Antibody Fv variants against RaiA

An arginine on a loop of the target sat at the centre of the site, flanked by strand residues. The target was the ribosome-associated translation inhibitor RaiA from Chitinophagaceae, possibly just one domain of it. All structures and binding effects here were computed, not measured.

Target: MKVNLKCLRFSPKEHLKEFVTEKVSKLERFDDKIISAEVTLSIQDGKHVDNKACDIRLVVPGNDLIVKKAATSFEAAILDNVETLQNLLNRKREKAVH

Starting Fv: VH: QVQLVQSGAEVKKPGSSVKVSCKASGGTLRNYDISWVRQAPGQGLEWMGWIIPAYRLTNYAQKFQGRVIITADESSNTAYMELNSLKSEDTAVYYCAKDNFPYDSSGSDDNNFYIDIWGQGTMVTVSS VL: DIVLTQTPLSLPVSLGDQASISCRSSQSLENEYGENQLHWYLQKPGQSPKLLIYKASNRASGVPDRFSGSGSGTDFTLKISRVEAEDLGVYFCSQNQGITPVTFGAGTKLELK

Here is the predicted structure of the unmutated complex.
Amino acid sequence: MKVNLKCLRFSPKEHLKEFVTEKVSKLERFDDKIISAEVTLSIQDGKHVDNKACDIRLVVPGNDLIVKKAATSFEAAILDNVETLQNLLNRKREKAVH
Amino acid sequence: QVQLVQSGAEVKKPGSSVKVSCKASGGTLRNYDISWVRQAPGQGLEWMGWIIPAYRLTNYAQKFQGRVIITADESSNTAYMELNSLKSEDTAVYYCAKDNFPYDSSGSDDNNFYIDIWGQGTMVTVSS
Amino acid sequence: DIVLTQTPLSLPVSLGDQASISCRSSQSLENEYGENQLHWYLQKPGQSPKLLIYKASNRASGVPDRFSGSGSGTDFTLKISRVEAEDLGVYFCSQNQGITPVTFGAGTKLELK
């Protein structure tokens, strides 16, 4: 699975790039048909403490899976999105058994 | 070569609004971040805000927050800056400019956040 | 906002002189990669600004090598080794960190004595 990271108007630290790749790549364990993951990180305008946004689009056969989360850190937003995607992939796999 | 062509000069009354256009040629607006910068007569440069057209994401300077609206129309390849509740202090030349953006989302990018190409400027005069 | 202070505000020269312009930032412009996000522009009379130097010391395409930029952190300098008539105008420093507000110095007018 290919993981593409785009950061809007900031340069991520190496630790953050590695974190994205590590956590998002584990989604292959839940579905071996995933083609790629498109991860976009941005800092939302305003003064909210939860302004670190993560958008993930999983490219899969059929309809892509899209999840979006903002949190107090990019790492927290990424983990929440990965957990949500794990749940969605498990539900899709359970239906496909039929 | 990318070029930015702006709309013509305008004369406005206090309390009114102005909307300046900025058309990209030699490239696709979706591929550029656009900043707006103004210059009062005989004075320096003042950044107003930017837009990332591909993500419809804007950021405004605090001074203009609530008065400025920056938009982009991909079908006409044109960015816009609207400034409301005009005052005589808003008399200036208004520039749109190509602000740098990350290359091809293939991982670690250049940290090249700088304005490189400027429009020709639009004079806006606010007088009674 | 990051404040940029340029000195001098006016710099009278004769053609062929060496010129030096200072830009001081209220905070470090160096990112975690050691890159200084300080840029120089020239605005000739009646024209839009044009990029001269990006990231403190890199000449933009087509900029003559008589222009050089230096400095790091909070203190930056633009030098012109031999001023030509086409170099006359107003020089601005600018900082751009991506997300935070872009700011400019007040400008330095390079003009004939």

Numbering runs sequentially along each chain. Antibody residues carry VH or VL; all others are the target's.

At the start, Arg9 formed salt bridges with VH Asp33 and Asp99, lay against VH Trp50, Ile52 and Phe113 and VL Ile99, and hydrogen-bonded to the VL Gly98 backbone. Each variant was made from, and compared with, the baseline, the best design so far.

The way I saw it, VH S106W/N111S with VL N96D was a predicted gain for binding. In CDR-H3, VH Ser106 had made no steady contact, whereas tryptophan spread across Asn4, Leu5, Lys6 and Glu38. VL Asp96 turned a glancing contact with Arg9 into a salt bridge, and VH Ser111 bonded to Ser11 through its own backbone. Added surface and charge pairing both plausibly helped. This became the baseline.

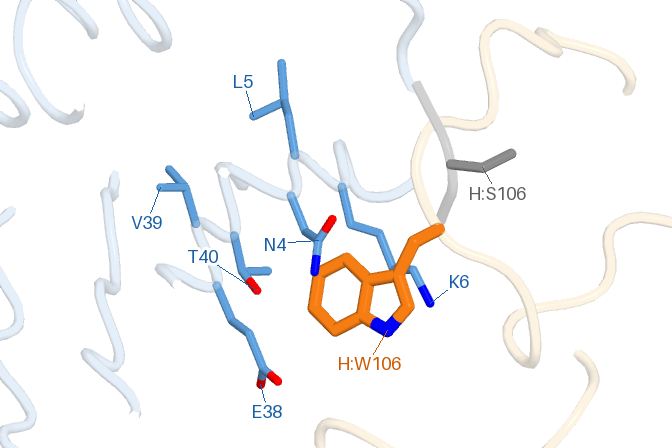
VH S106W beside Asn4, Leu5, Lys6 and Glu38, with the old side chain gray, the new one orange and target residues blue. Each close-up shows one of several predicted models, with close polar atoms joined by dashes; the text counts only contacts that most of the models share.

When VH W50E/F113D was introduced, the modelled complex was far weaker. Both aromatic rings had rested against Arg9, and without them no reliable pose emerged. Acids can pair with arginine, but these probably removed its cover and crowded an already acidic pocket.

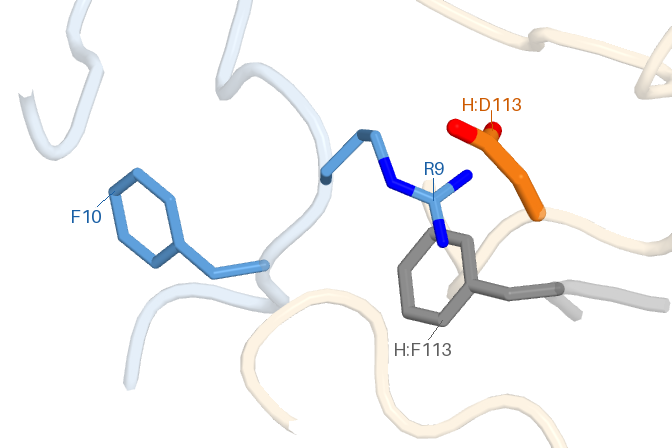
VH F113D near Arg9 and Phe10.

VH N59H/D104S was worth a look, because it greatly improved predicted binding. In CDR-H2, VH Asn59 had only brushed Asp45; histidine lay against it and hydrogen-bonded to the backbones of Ile43 and Asp45. The VH Tyr60 backbone also bonded to Asp45, while VH Ser104 stayed peripheral and several Lys6 contacts disappeared. The contacts pointed to histidine as the likelier contributor. Both mutations were kept.

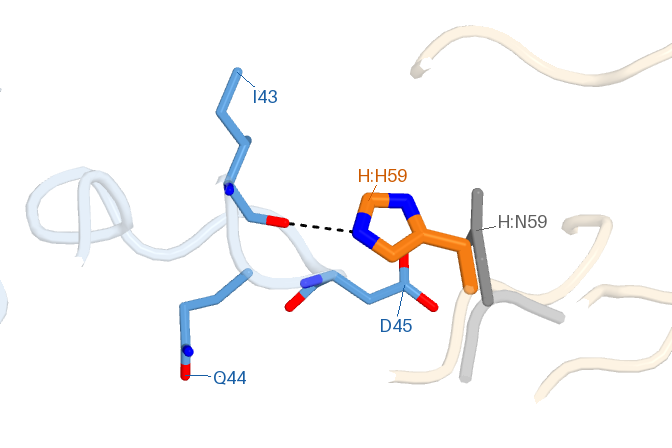
VH N59H beside Ile43, Gln44 and Asp45.

I read VH I52L/Y55F/F113V as a large predicted loss. The original residues had covered Leu8, Arg9 and Thr40, and the variant could not be placed with confidence. All three replacements were hydrophobic, suggesting that shape or the tyrosine hydroxyl mattered too.

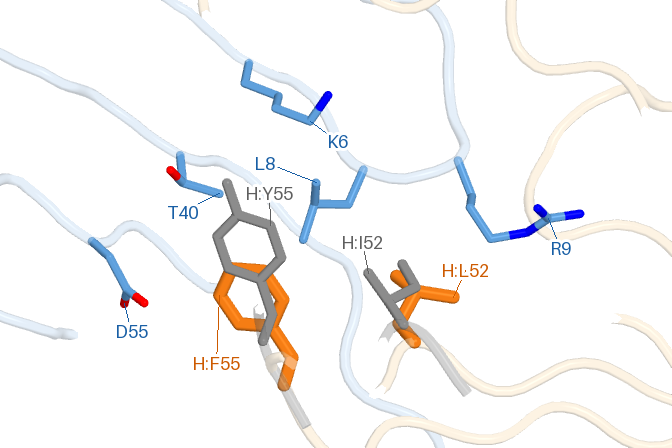
VH Y55F and I52L near Lys6, Leu8, Arg9 and Thr40.

With VH H59N/W106S/F113V, the computed complex was much weaker. VH Asn59 lost the bonds to Ile43 and Asp45, and VH Ser106 only grazed Asn4, where tryptophan had covered Asn4, Leu5 and Lys17. VH Val113 still touched Arg9, but the pose shifted, so blame was hard to assign.

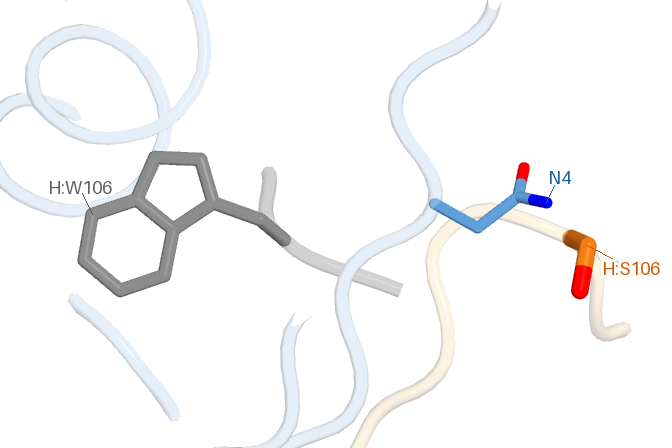
VH W106S near Asn4, with the old binder laid onto the new pose.

VH L57I/W106S merited a look, because it severely impaired predicted binding. VH Leu57 had rested on Leu8, which isoleucine hardly reached, and VH Ser106 again gave up the tryptophan's packing. VH His59 traded its two bonds to the target backbone for another to Asp45, so the damage may have spread along CDR-H2.

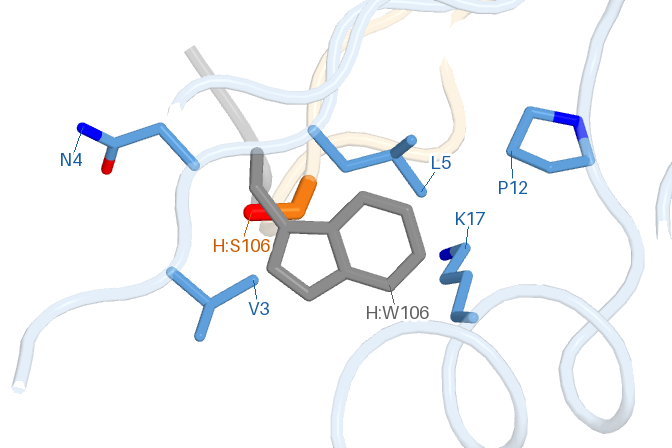
VH W106S near Asn4, Leu5 and Lys17.

As I saw it, VH W106D with VL Y33N was a non-event for predicted binding. Neither new residue made steady contact. VL Tyr33 had only skimmed Ser11 and Pro12, but the contacts did not explain why losing the tryptophan cost so little. The baseline stayed.

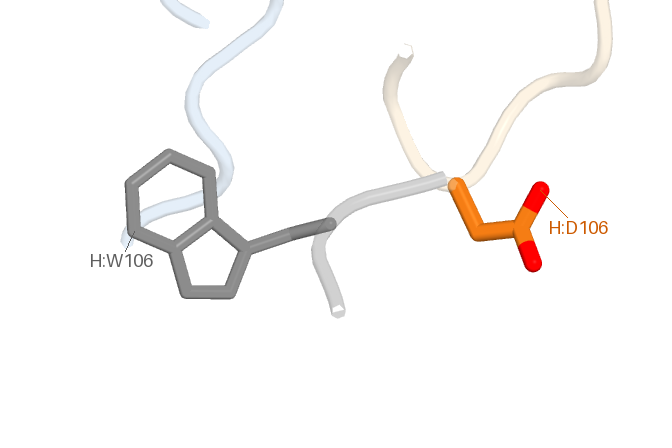
VH W106D, with the old binder laid onto the new pose and no target residue close enough to draw.

When VL Q97Y/I99V was introduced, the predicted complex was far weaker. In CDR-L3, VL Gln97 had grazed Arg9 and VL Ile99 had lain against Arg9 and Ile43. No trustworthy pose remained; a bulky tyrosine may have disturbed this loop.

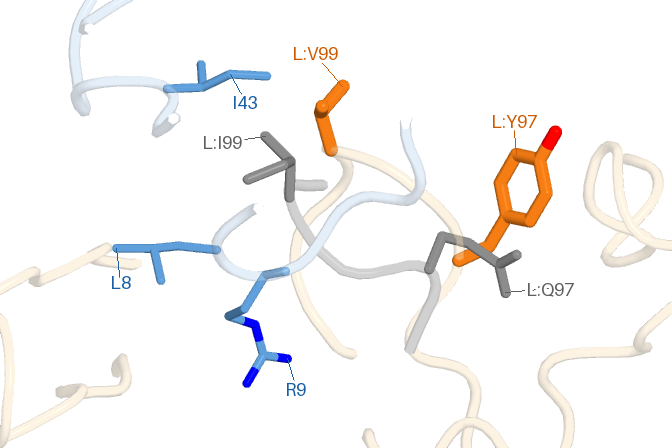
VL I99V and Q97Y near Leu8, Arg9 and Ile43, with the variant laid onto the earlier design's pose.

VH D33A/P102N deserved a look, because it improved predicted binding. In CDR-H1, VH Ala33 gave up a salt bridge and simply sat against Arg9, while VH position 102 made no steady contact before or after. VH Tyr55 and Tyr103 gained hydrogen bonds to Lys6, and VH Tyr103 another to the Arg9 backbone, although VH His59 lost its bond to the Asp45 backbone. Two remaining aspartates perhaps sufficed for Arg9, and replacing proline may have freed CDR-H3. This became the baseline.

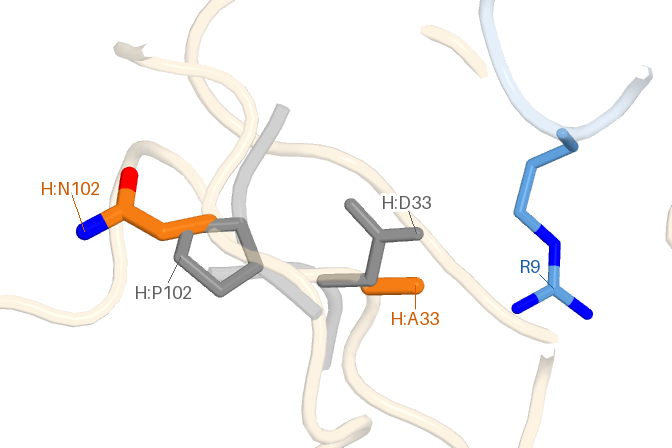
VH D33A and P102N with Arg9.

To my eye, VH F101N/G107S left predicted binding about where it was. VH position 101 stayed off the target, and VH Ser107 brushed Leu5 as glycine had. VH Trp106 picked up Val39 without evident benefit, and neither mutation was kept.

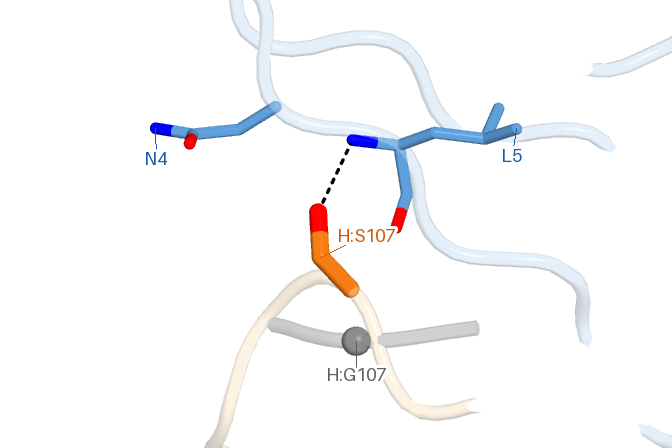
VH G107S near Asn4 and Leu5.

Once VL Y33Q/G98P was introduced, the modelled complex was much weaker. VL Gln33 lost the tyrosine's hydrogen bond to Ser11. VL Pro98 leaned on Phe10 but lost glycine's backbone bond to Arg9. Proline has no amide hydrogen and restricts the backbone, which probably suited this turn poorly.

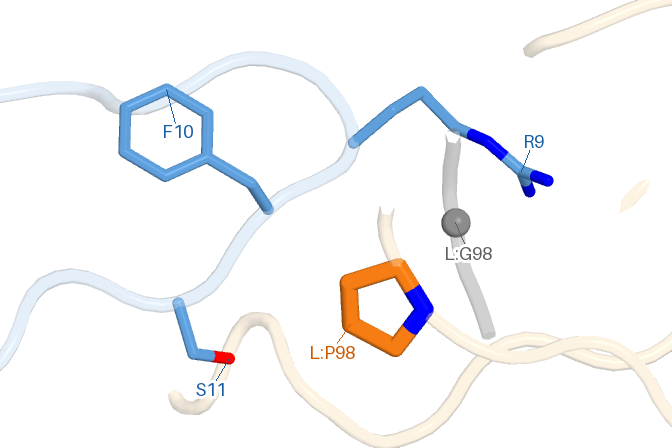
VL G98P beside Arg9, Phe10 and Ser11.

VH S108A with VL I99V was worth a look, because it hardly moved predicted binding. VH Ala108 loosened serine's contact with Lys17, while VL Val99 still met Arg9 and Ile43. That cast suspicion on VL Q97Y in the earlier pairing. The baseline was unchanged.

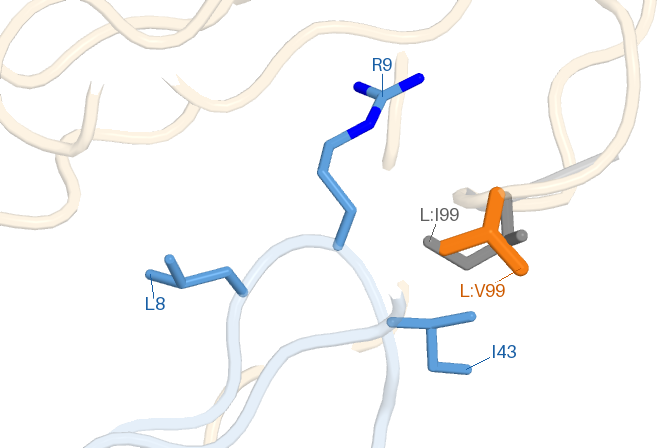
VL I99V beside Leu8, Arg9 and Ile43.

The way I saw it, VH T58Y/H59Y/D110E was a large predicted loss. VH Tyr58, like threonine, only grazed Asp45. VH Tyr59 kept contact with Asp45 but lost the bond to the Ile43 backbone, and the longer VH Glu110 lost aspartate's bond to the Arg9 backbone. Both bonds likely needed a particular side-chain reach.

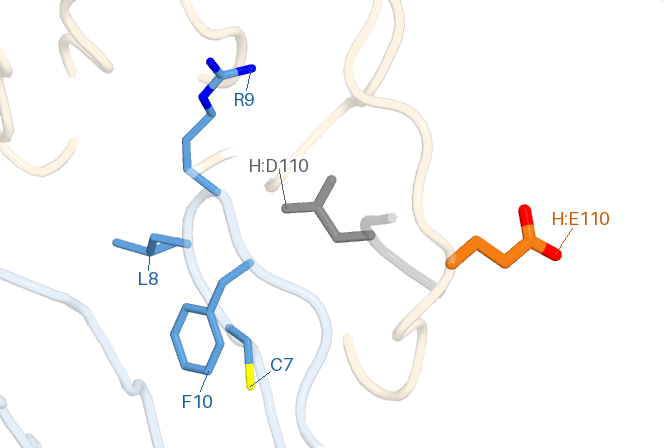
VH D110E near Cys7, Leu8, Arg9 and Phe10.

When VH A33S/Y55L was introduced, the computed complex was far weaker, with no dependable pose. VH Ala33 had touched Arg9, and VH Tyr55 had covered Leu8 and Thr40 while bonding to Lys6. Leucine offers neither ring nor hydroxyl, a plausible cause, though serine may have contributed.

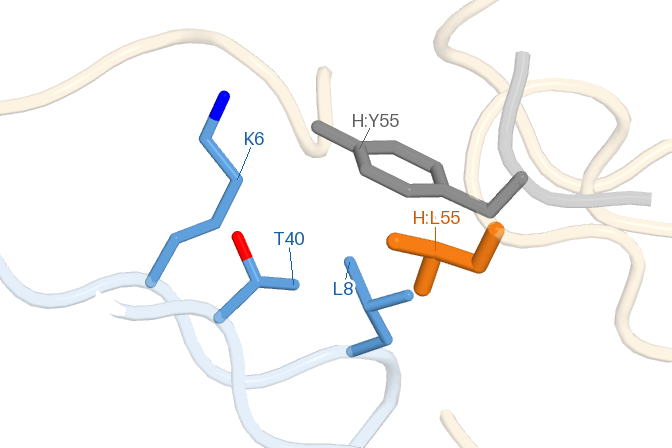
VH Y55L near Lys6, Leu8 and Thr40, with the variant laid onto the earlier design's pose.

VH D99H/G107S with VL G98P merited a look, because it sharply impaired predicted binding. The Fv could not be placed reliably. The mutations removed the VH Asp99 salt bridge and altered the glycine that bonded to Arg9, both likelier causes than the previously tolerated VH G107S.

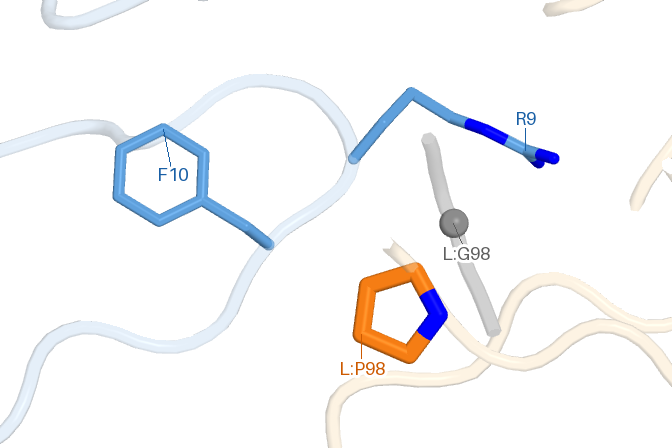
VL G98P near Arg9 and Phe10, with the variant laid onto the earlier design's pose.

I read VH H59Q/S108E as a heavy loss for predicted binding. VH Gln59 touched Asp45 but, like asparagine and tyrosine before it, missed the Ile43 backbone. VH Glu108 lost serine's contact with Lys17 and formed no salt bridge, despite their opposite charges.

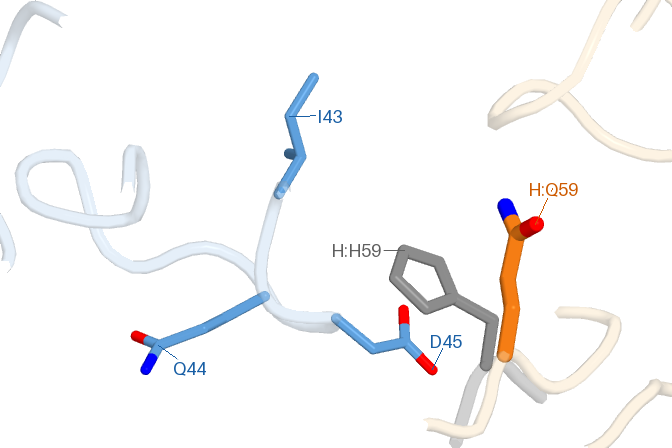
VH H59Q beside Ile43, Gln44 and Asp45.

When VH L57N/W106Y with VL Y33F was introduced, the predicted complex was weaker. VH Tyr106 kept the tryptophan's contacts and added a hydrogen bond to Glu38. VH Asn57 still met Leu8, but with a polar group, while VL Phe33 lost the bond to Ser11 and VH Tyr103 stopped packing on Arg9. These changes may have outweighed the new bond.

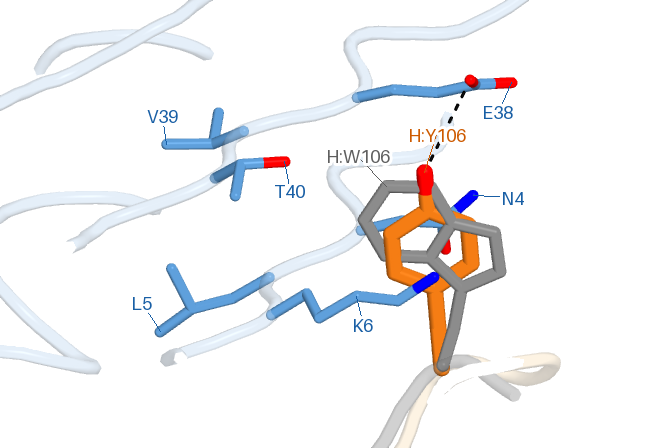
VH W106Y beside Asn4, Leu5, Lys6 and Glu38.

The best design carried VH D33A/N59H/P102N/D104S/S106W/N111S and VL N96D. It was predicted to bind far better than the start, with a confidently modelled interface.

Final Fv: VH: QVQLVQSGAEVKKPGSSVKVSCKASGGTLRNYAISWVRQAPGQGLEWMGWIIPAYRLTHYAQKFQGRVIITADESSNTAYMELNSLKSEDTAVYYCAKDNFNYSSWGSDDSNFYIDIWGQGTMVTVSS VL: DIVLTQTPLSLPVSLGDQASISCRSSQSLENEYGENQLHWYLQKPGQSPKLLIYKASNRASGVPDRFSGSGSGTDFTLKISRVEAEDLGVYFCSQDQGITPVTFGAGTKLELK

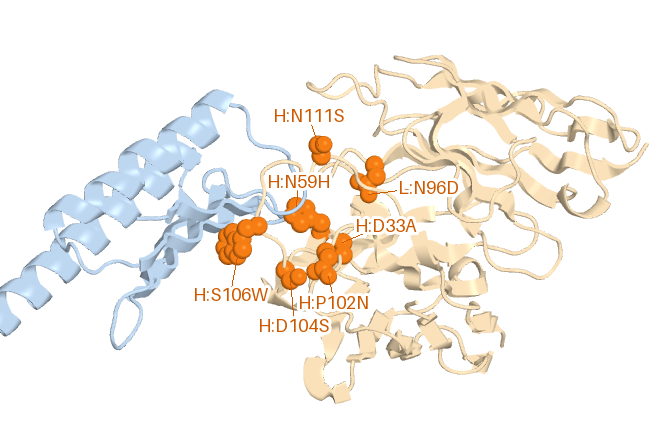
The whole final complex, with the target pale blue, the binder pale orange and side chains that differ from the start as orange spheres.

Since mutations came in groups, each positional preference remained an inference. The predictions favored enclosing Arg9 with aromatics at VH 50, 103 and 113, aliphatic side chains at VH 52 and VL 99, aspartates at VH 99 and VL 96, and glycine at VL 98. A small alanine served at VH 33. Around that core, they favored VH Tyr55 and Leu57 over Leu8, VH His59 reaching the Ile43 backbone, and VH Asp110 reaching the Arg9 backbone. An aromatic at VH 106 covered the strand around Leu5, though it was dispensable in one variant, as was VL Tyr33.

The predictions argued against swapping the rings around Arg9 for acids or smaller side chains, replacing VH His59 or Tyr55, and putting tyrosine at VL 97 or proline at VL 98. Overall, they favored a close-fitting pocket for the arginine, with hydrogen bonds to the target backbone, over simply adding negative charge.